Side-chain changes in an antibody Fv modelled against an XRE family transcriptional regulator

An asparagine in a loop between helices marks the site on this bacterial XRE family transcriptional regulator, and both chains of the antibody Fv reach it. All structures and binding effects described here are computed, and none is measured.

Target: MATFGEFLRSERDKKGLNQSDFGQEVGVIMTDLSKIENGRKKFPYSNFQKLAVFLNKDIEKLKNLYVADILVEEAHKYNCSDSVFSVAESQSKYLRNKNVKQGELEL

Starting design: VH: EVQLVESGGGLVQPGGSLRLSCAASGYTFSDYGINWVRQAPGKGLEWMGWIVTYSGFTIYADSVKGRFTFSLDTSKSTAYLQMNSLRAEDTAVYYCARLSNKNGLAYWGQGTLVTVSS VL: DIQMTQSPSSLSASVGDRVTITCKASQNTINDLAWYQQKPGKAPKALIYSASNLVSGVPYRFSGSGSGTDFTLTISSLQPEDFATYYCQQDESDPWTFGQGTKVEIK

Backbone model:
């Protein structure tokens, strides 16, 4: 499994595009794309719809990969074991059930 | 409701040309690309490529590259498939399809039949 | 290109049978594998995405498993409406490719 930046680099390489041309399609200037691919900057979330269309990927897959980087960074910052992700799954399920009781679950 | 409707299929002679349409409705056209998939009679599914609906960027499968062209009319929320130099092996039902947010190609048109024969 | 090979090409089964269809990829697809059901004269219908996730509204008797190169679709208790042709499809890399199909017929 790759980081989000590595995933973007791989998708760009599969399309045979340089950073400038790929960036033009997804709305990110070349210097920012370079930082994003190397993990130094986050891809702008507002451009996710364009990214999903251009990559021909389900947007939920892209969102999950993007947020997974953030979760892993936080877990590593505190030296958590990988069991933290099982705890997070349980908490997510608990909160979804609680929110349904109090109103509609946000999508 | 998301809908895709193909049209323009029919009988054409080898070497001929034909243009198919894929009319989209029920969603923001520029937010999802259009994939083209065909199926020869009694055969499996073949992905032909796709078009990025906000920019017109295209990827083609090798089997159709050079002979087939994808295009758009965004004012009509419609994608087009221009087929040139048609061969007997291009006889198939042609579908357009769109990704959902997580369920893969969940939205397909009904298909339009193209028959290439002399 | 990634070649997708399904087994068997066809099978005969009775209502209530457990049916297993396999799909082998020529290269690693990670989890980018989907399953579709197609009935005569109809467009394909998505069943499984990302190898094992059930599409909303698809009955729980359908399940998917596997990763990398070897994938399985299982119908736990075949129903009359399940007689159809099933396709696997990888969306890891361009060109996207489908298996040749498995026709499930009434015995």
């Amino acid at each position: 499994m790759a980081t989000f930046g590595e995933f973007l680099r791989s998708e760009r390489d599969k399309k045979g595009l340089n950073q400038s041309d790929f960036g033009q399609e997804v709305g990110v200037i070349m210097t920012d794309l370079s930082k994003i691919e190397n993990g130094r900057k986050k891809f702008p979330y507002s451009n996710f719809q364009k990214l999903a269309v251009f990559l021909n990927k389900d947007i939920e897959k892209l969102k999950n990969l993007y947020v997974a980087d953030i979760l892993v960074e936080e877990a590593h910052k505190y030296n958590c074991s990988d069991s933290v992700f099982s705890v997070a799954e349980s908490q997510s399920k608990y909160l979804r059930n609680k929110n349904v009781k109090q109103g509609e679950l946000e999508l | 409701e998301v809908q895709l409707v193909e049209s323009g299929g029919g009988l054409v002679q080898p070497g001929g040309s034909l243009r198919l349409s894929c009319a989209a409705s029920g969603y923001t056209f520029s937010d999802y690309g259009i994939n083209w998939v065909r199926q020869a009679p009694g055969k499996g599914l073949e992905w032909m490529g796709w078009i990025v609906t906000y920019s017109g960027f295209t990827i083609y499968a090798d089997s159709v590259k050079g002979r087939f062209t994808f295009s758009l009319d965004t004012s009509k929320s419609t994608a087009y498939l221009q087929m040139n130099s048609l061969r007997a092996e291009d006889t198939a039902v042609y579908y357009c399809a769109r990704l959902s947010n997580k369920n893969g190609l969940a939205y397909w048109g009904q298909g339009t039949l193209v028959t290439v024969s002399s | 290109d990634i070649q997708m090979t399904q087994s068997p090409s066809s099978l005969s089964a009775s209502v209530g049978d457990r049916v297993t269809i396999t799909c082998k990829a020529s290269q690693n697809t990670i989890n980018d594998l989907a399953w579709y059901q197609q009935k005569p004269g109809k467009a394909p219908k998505a069943l499984i995405y990302s190898a094992s996730n059930l599409v909303s509204g698809v009955p729980y008797r359908f399940s998917g498993s596997g990763s990398g190169t070897d994938f399985t679709l299982t119908i736990s208790s075949l129903q009359p409406e399940d007689f159809a042709t099933y396709y696997c499809q990888q969306d890891e890399s361009d060109p996207w490719t489908f298996g040749q199909g498995t026709k499930v017929e009434i015995k």

Numbering is sequential along each chain. Binder residues are labelled VH or VL, and all others belong to the target. Initially, Asn56 hydrogen-bonds to VH Asn35 and lies against VH Trp50, VH Leu99 and VL Trp96. CDR-H2 covers Val53 and Phe54, CDR-H3 follows Asp58 to Glu60, and VL carboxylates pair with Lys14, Lys15 and Lys61. Each step modifies the best design so far, called the parent sequence.

Step 1. Versus the parent sequence, the variant with VH D31G, VH N101I and VL W96N is predicted to be a much weaker binder. In the parent, VH Asp31 contacts Gln49, VH Asn101 makes backbone hydrogen bonds with Ile59 and Glu60, and VL Trp96 rests against Asn56. The variant cannot be placed reliably, so its contacts are unknown. Losing the large ring beside Asn56 may contribute.

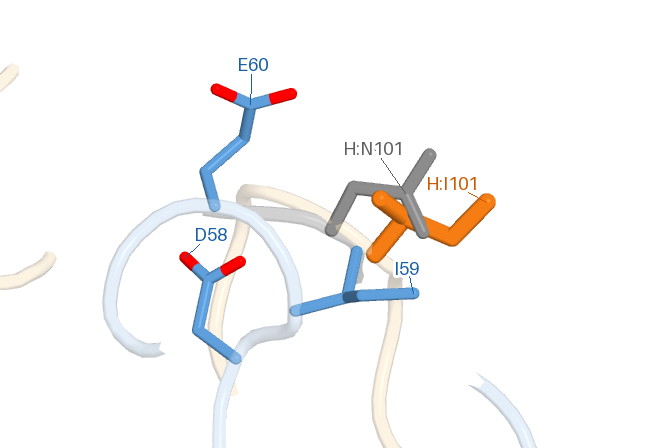
VH N101I near target Asp58, Ile59 and Glu60, with the old side chain gray, the new one orange and target residues blue. Throughout, dashed lines are the polar contacts of just the one model drawn; some don't hold up in repeat predictions, and the text doesn't count them.

Step 2. Per the model, combining VH D31S, VH G104Y and VL S50H severely impairs recognition of the target. No dependable complex emerges. The parent's VH Asp31 and VH Gly104 bond through their backbones to Gln49 and Asp58, respectively, while VL Ser50 grazes Lys61. A tyrosine replacing glycine could crowd the target loop, although that change is not isolated.

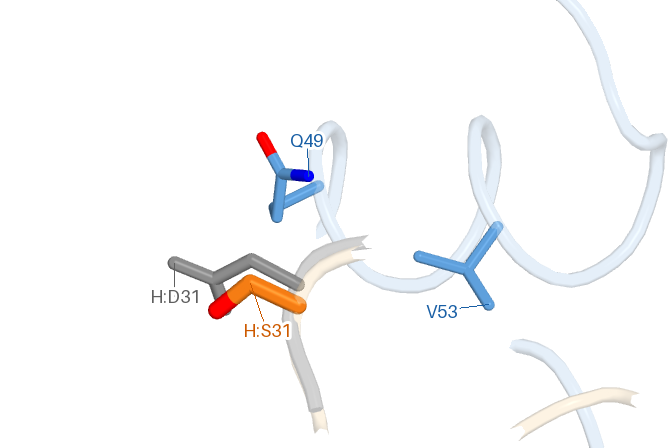
VH D31S with target Gln49 and Val53.

Step 3. The form carrying VH G33L, VH W50Q and VH Y54W is expected to perform on a par with the parent sequence. VH Leu33 settles against Val53, which glycine hardly reaches, while VH Gln50 gives up tryptophan's packing with Lys15 and Asn56. VH Trp54 keeps the hydrogen bond to the Glu25 backbone, loses that to Lys50 and meets Phe54. The pose shifts: VL gains hydrogen bonds to Asn56 and Lys61, and VH loses those to Gln49 and Asn56. Gains and losses appear to cancel, and the parent is retained.

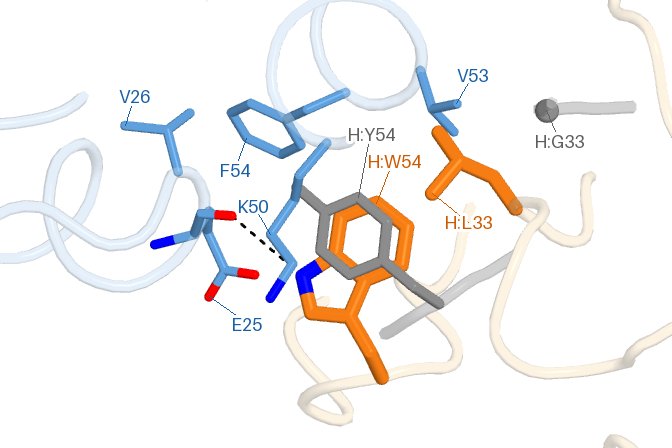
VH Y54W and VH G33L with target Glu25, Val26, Lys50, Val53 and Phe54.

Step 4. For the VH S30L variant, predicted affinity holds steady. Serine and leucine both merely brush Val53, suggesting that the added hydrophobic surface finds little to cover. The change is not kept.

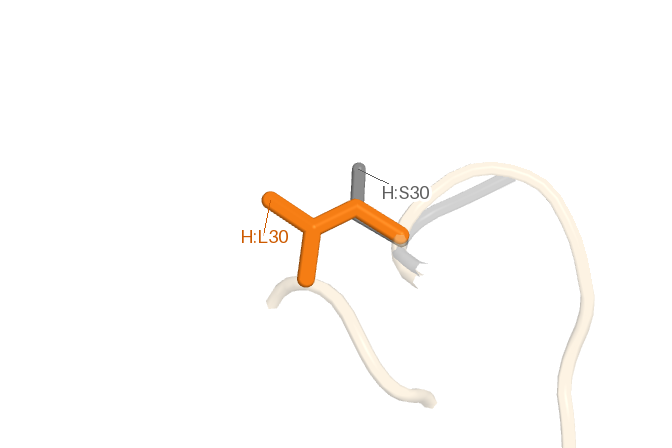
VH S30L, with no target residue close enough to be drawn.

Step 5. Benchmarked against the parent sequence, the variant with VH S30W, VH Y54G and VH S55D ranks far lower for predicted binding. Its placement is uncertain. VH Ser30 is peripheral, but glycine removes the VH Tyr54 ring that contacts Glu25, Lys50 and Val53. Aspartate also puts a negative charge where VH Ser55 hydrogen-bonds to the acidic Glu25. Either could be costly.

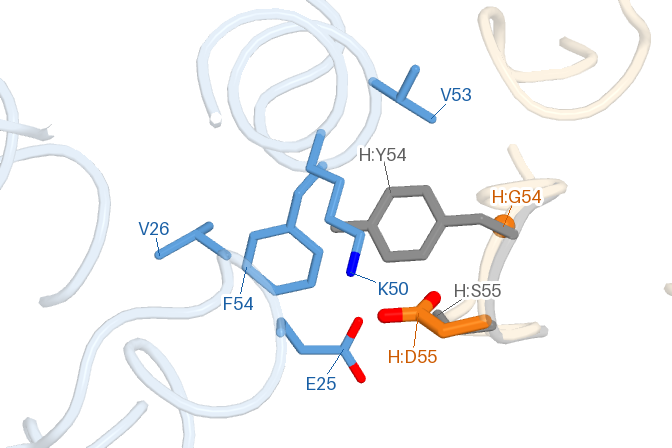
VH Y54G and VH S55D overlaid on the parent's pose, with target Glu25, Val26, Lys50, Val53 and Phe54.

Step 6. With VH N101G, the modelled interaction gains strength over the parent sequence. Asparagine lies against Ile59 and makes backbone hydrogen bonds with it and Glu60. Glycine retains the Glu60 bond, gives up the Ile59 contacts and bonds to Asp58, as the backbone of VH Lys102 now does too. Glycine's flexibility plausibly lets CDR-H3 fit around that carboxylate, outweighing a new like-charge approach between VL Glu92 and Glu11. This variant becomes the parent sequence.

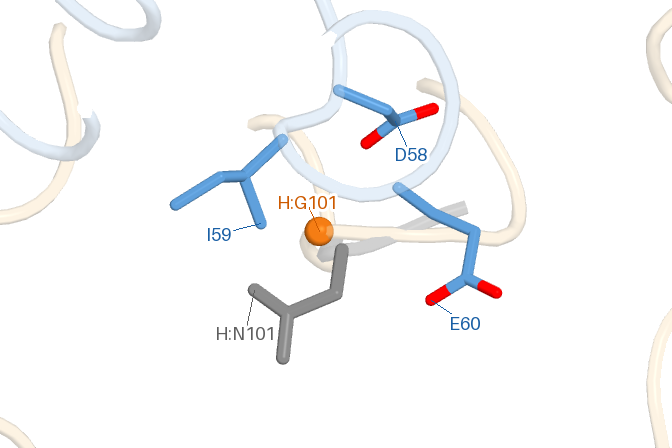
VH N101G with target Asp58, Ile59 and Glu60.

Step 7. The variant with VH D31T, VH S55I and VL W96Y is predicted to bind far more weakly than the parent sequence. VH Thr31 preserves the Gln49 contacts, and VL Tyr96 stays against Asn56 while adding a hydrogen bond to the Leu55 backbone. VH Ile55 touches Glu25 and Phe54 but cannot reproduce serine's hydrogen bond to Glu25, and VH Phe57 loses contact with that glutamate. Covering a carboxylate without a polar partner may be the cost, though the contacts do not clearly explain so large a drop.

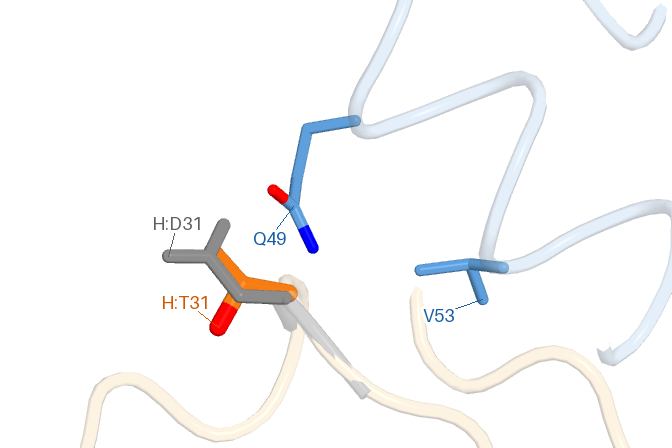
VH D31T with target Gln49 and Val53.

Step 8. In the model, VH K102E leaves recognition of the target essentially intact. Both residues bond to Asp58 through the backbone and lie against Glu60. Lysine forms no salt bridge here, which may explain why reversing the charge matters so little. The parent is unchanged.

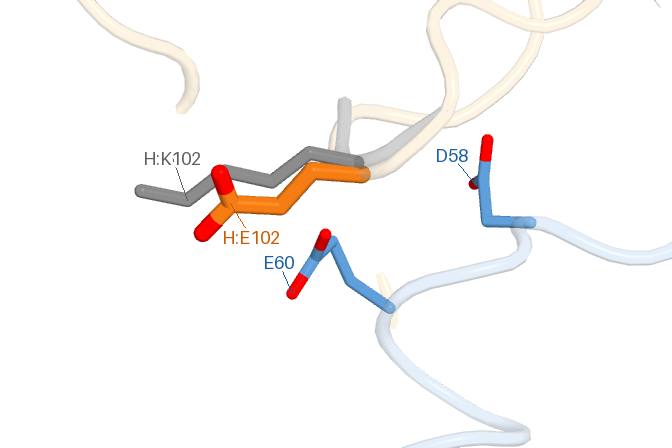
VH K102E with target Asp58 and Glu60.

Step 9. The form with VH Y32V, VH W50R and VH Y54I is expected to perform much worse than the parent sequence. The model finds no trustworthy arrangement. The parent's VH Tyr32 only skims Gln49 and Val53, but VH Trp50 spans Val53 to Asn56, and VH Tyr54 bonds to the Glu25 and Lys50 backbones. Step 3 tolerates replacing both of the latter, so the particular substitutes may matter: arginine brings charge near Lys15, and isoleucine offers neither a ring nor a side-chain hydrogen bond.

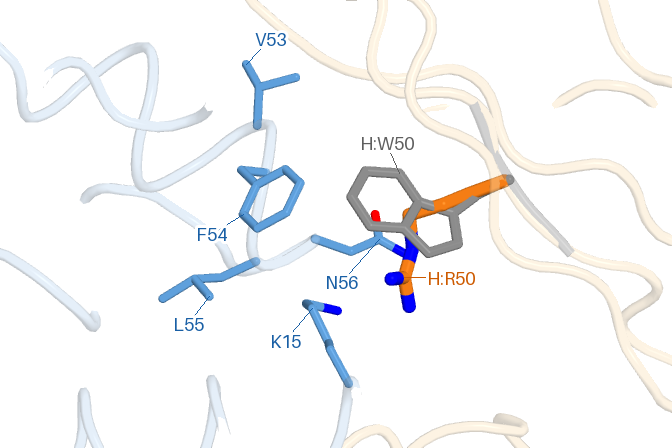
VH W50R overlaid on the parent's pose, with target Lys15, Val53, Phe54, Leu55 and Asn56.

Step 10. For the variant with VH D31S, VH N103D and VL P95L, computed affinity improves. VH Ser31 keeps aspartate's contacts with Gln49, VH position 103 still only grazes Asp58, and VL position 95 has no stable target contact before or after. Nearby, VL Asp94 gains packing with Lys15 and replaces VL Glu92 as the like charge near Glu11. An adjustment of CDR-L3 is possible, but the contacts do not establish which change helps. All three enter the parent sequence.

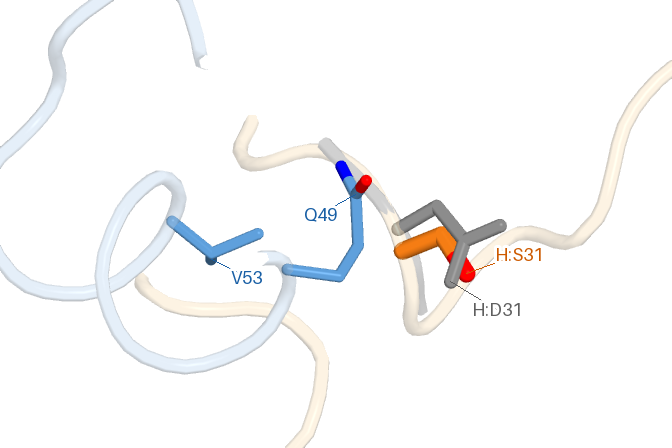
VH D31S with target Gln49 and Val53.

Step 11. The variant with VH S31Y, VH S55Y and VL W96F ranks far below the parent sequence in predicted binding. It has no reliable docking position. Bulky rings replace the serines that bond to Gln49 and Glu25, and the ring against Asn56 shrinks. Crowding and lost packing are both plausible causes.

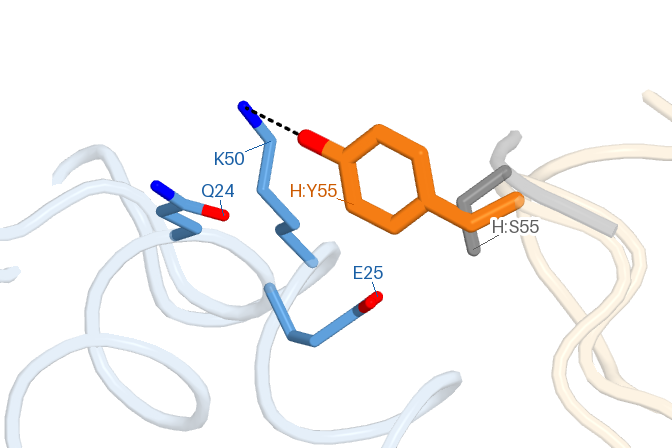
VH S55Y with target Gln24, Glu25 and Lys50.

Step 12. With VL I30D, the modelled interaction keeps about the strength of the parent sequence. Neither residue contacts the target consistently, so the new charge presumably has no partner. The change is dropped.

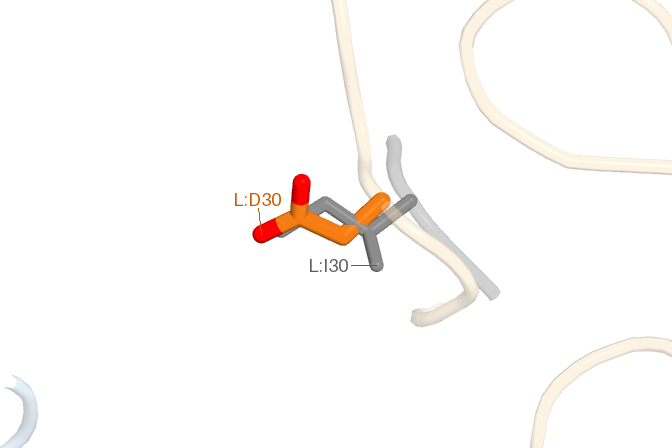
VL I30D, with no target residue near enough to be shown.

Step 13. Versus the parent sequence, the variant with VH V52A, VH F57K and VH A106I is predicted to be a far weaker binder. Its contacts cannot be assigned with confidence. In the parent, VH Val52 covers Val53 and Phe54, VH Phe57 also meets Phe54, and VH Ala106 makes no lasting contact. Alanine and lysine probably suit this hydrophobic patch poorly.

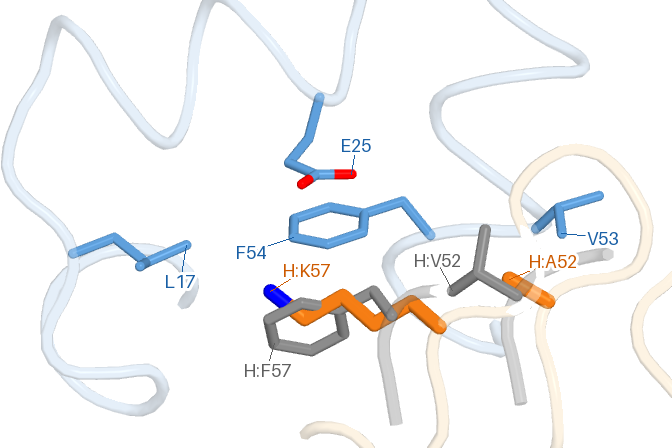
VH F57K and VH V52A with target Leu17, Glu25, Val53 and Phe54.

Step 14. Per the model, VH V52M, VH K102Q and VH G104T together greatly impair recognition. No convincing pose results. VH position 102 tolerates glutamate in step 8, so the other changes are likelier causes. Methionine may fit Val53 and Phe54 less well than compact valine, and threonine may disturb glycine's backbone bond to Asp58.

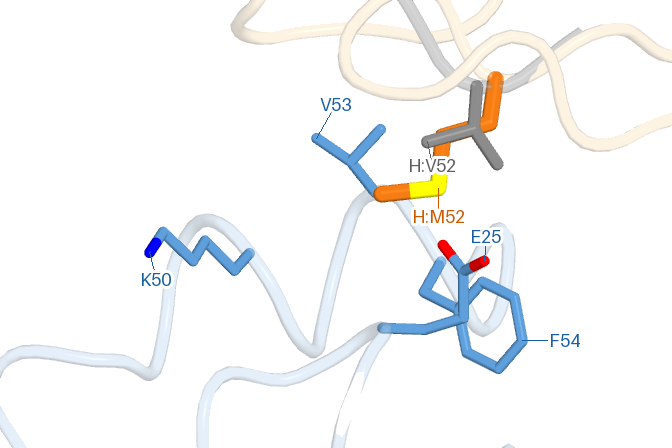
VH V52M with target Glu25, Lys50, Val53 and Phe54.

Step 15. The form with VH Y54W, VH G104Y and VL D91N is expected to perform far worse than the parent sequence. Its binding mode is unresolved. The replaced residues hydrogen-bond to Glu25 and Lys50, to Asp58, and to Lys57, respectively. VH Trp54 is tolerated in step 3, whereas every variant replacing VH Gly104 fares badly, which implicates the loss of that glycine without proving it.

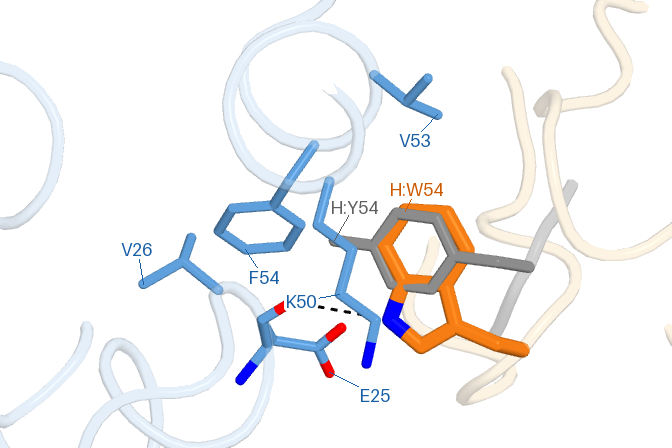
VH Y54W with target Glu25, Val26, Lys50, Val53 and Phe54.

The best design overall comes from step 10 and carries VH D31S, VH N101G, VH N103D and VL P95L. Its predicted binding is far better than that of the starting design, and its modelled interface is moderately confident.

Final design: VH: EVQLVESGGGLVQPGGSLRLSCAASGYTFSSYGINWVRQAPGKGLEWMGWIVTYSGFTIYADSVKGRFTFSLDTSKSTAYLQMNSLRAEDTAVYYCARLSGKDGLAYWGQGTLVTVSS VL: DIQMTQSPSSLSASVGDRVTITCKASQNTINDLAWYQQKPGKAPKALIYSASNLVSGVPYRFSGSGSGTDFTLTISSLQPEDFATYYCQQDESDLWTFGQGTKVEIK

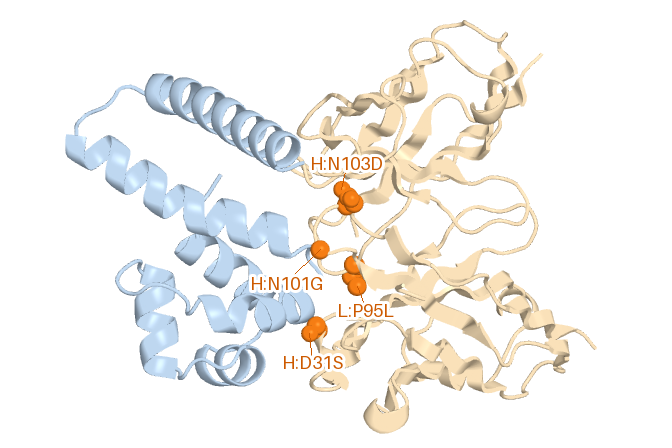
The final complex, with the target pale blue, the binder pale orange and side chains that differ from the start as orange spheres.

Against this target, the predictions favor a CDR-H3 whose backbone bonds to Asp58, Ile59 and Glu60, with glycine at VH 101 and 104. They favor enclosing Asn56 with polar VH Asn35, aliphatic VH Leu99 and tryptophans at VH 50 and VL 96. The Val53 and Phe54 patch suits compact VH Val52, aromatic VH Phe57 and a hydrogen-bonding ring at VH 54. Glu25 suits a small hydroxyl at VH 55, and Gln49 takes a backbone bond from VH 31. Carboxylates at VL 92, 94 and 32, never varied here, pair with Lys14, Lys15 and Lys61.

The predictions disfavor side chains at VH 104, acidic or bulky residues at VH 55, resizing VH Val52, charge at VH 57 and smaller residues at VL 96, although each warning rests on combined changes. The single changes at VH 30, VH 102 and VL 30 offer no predicted gain.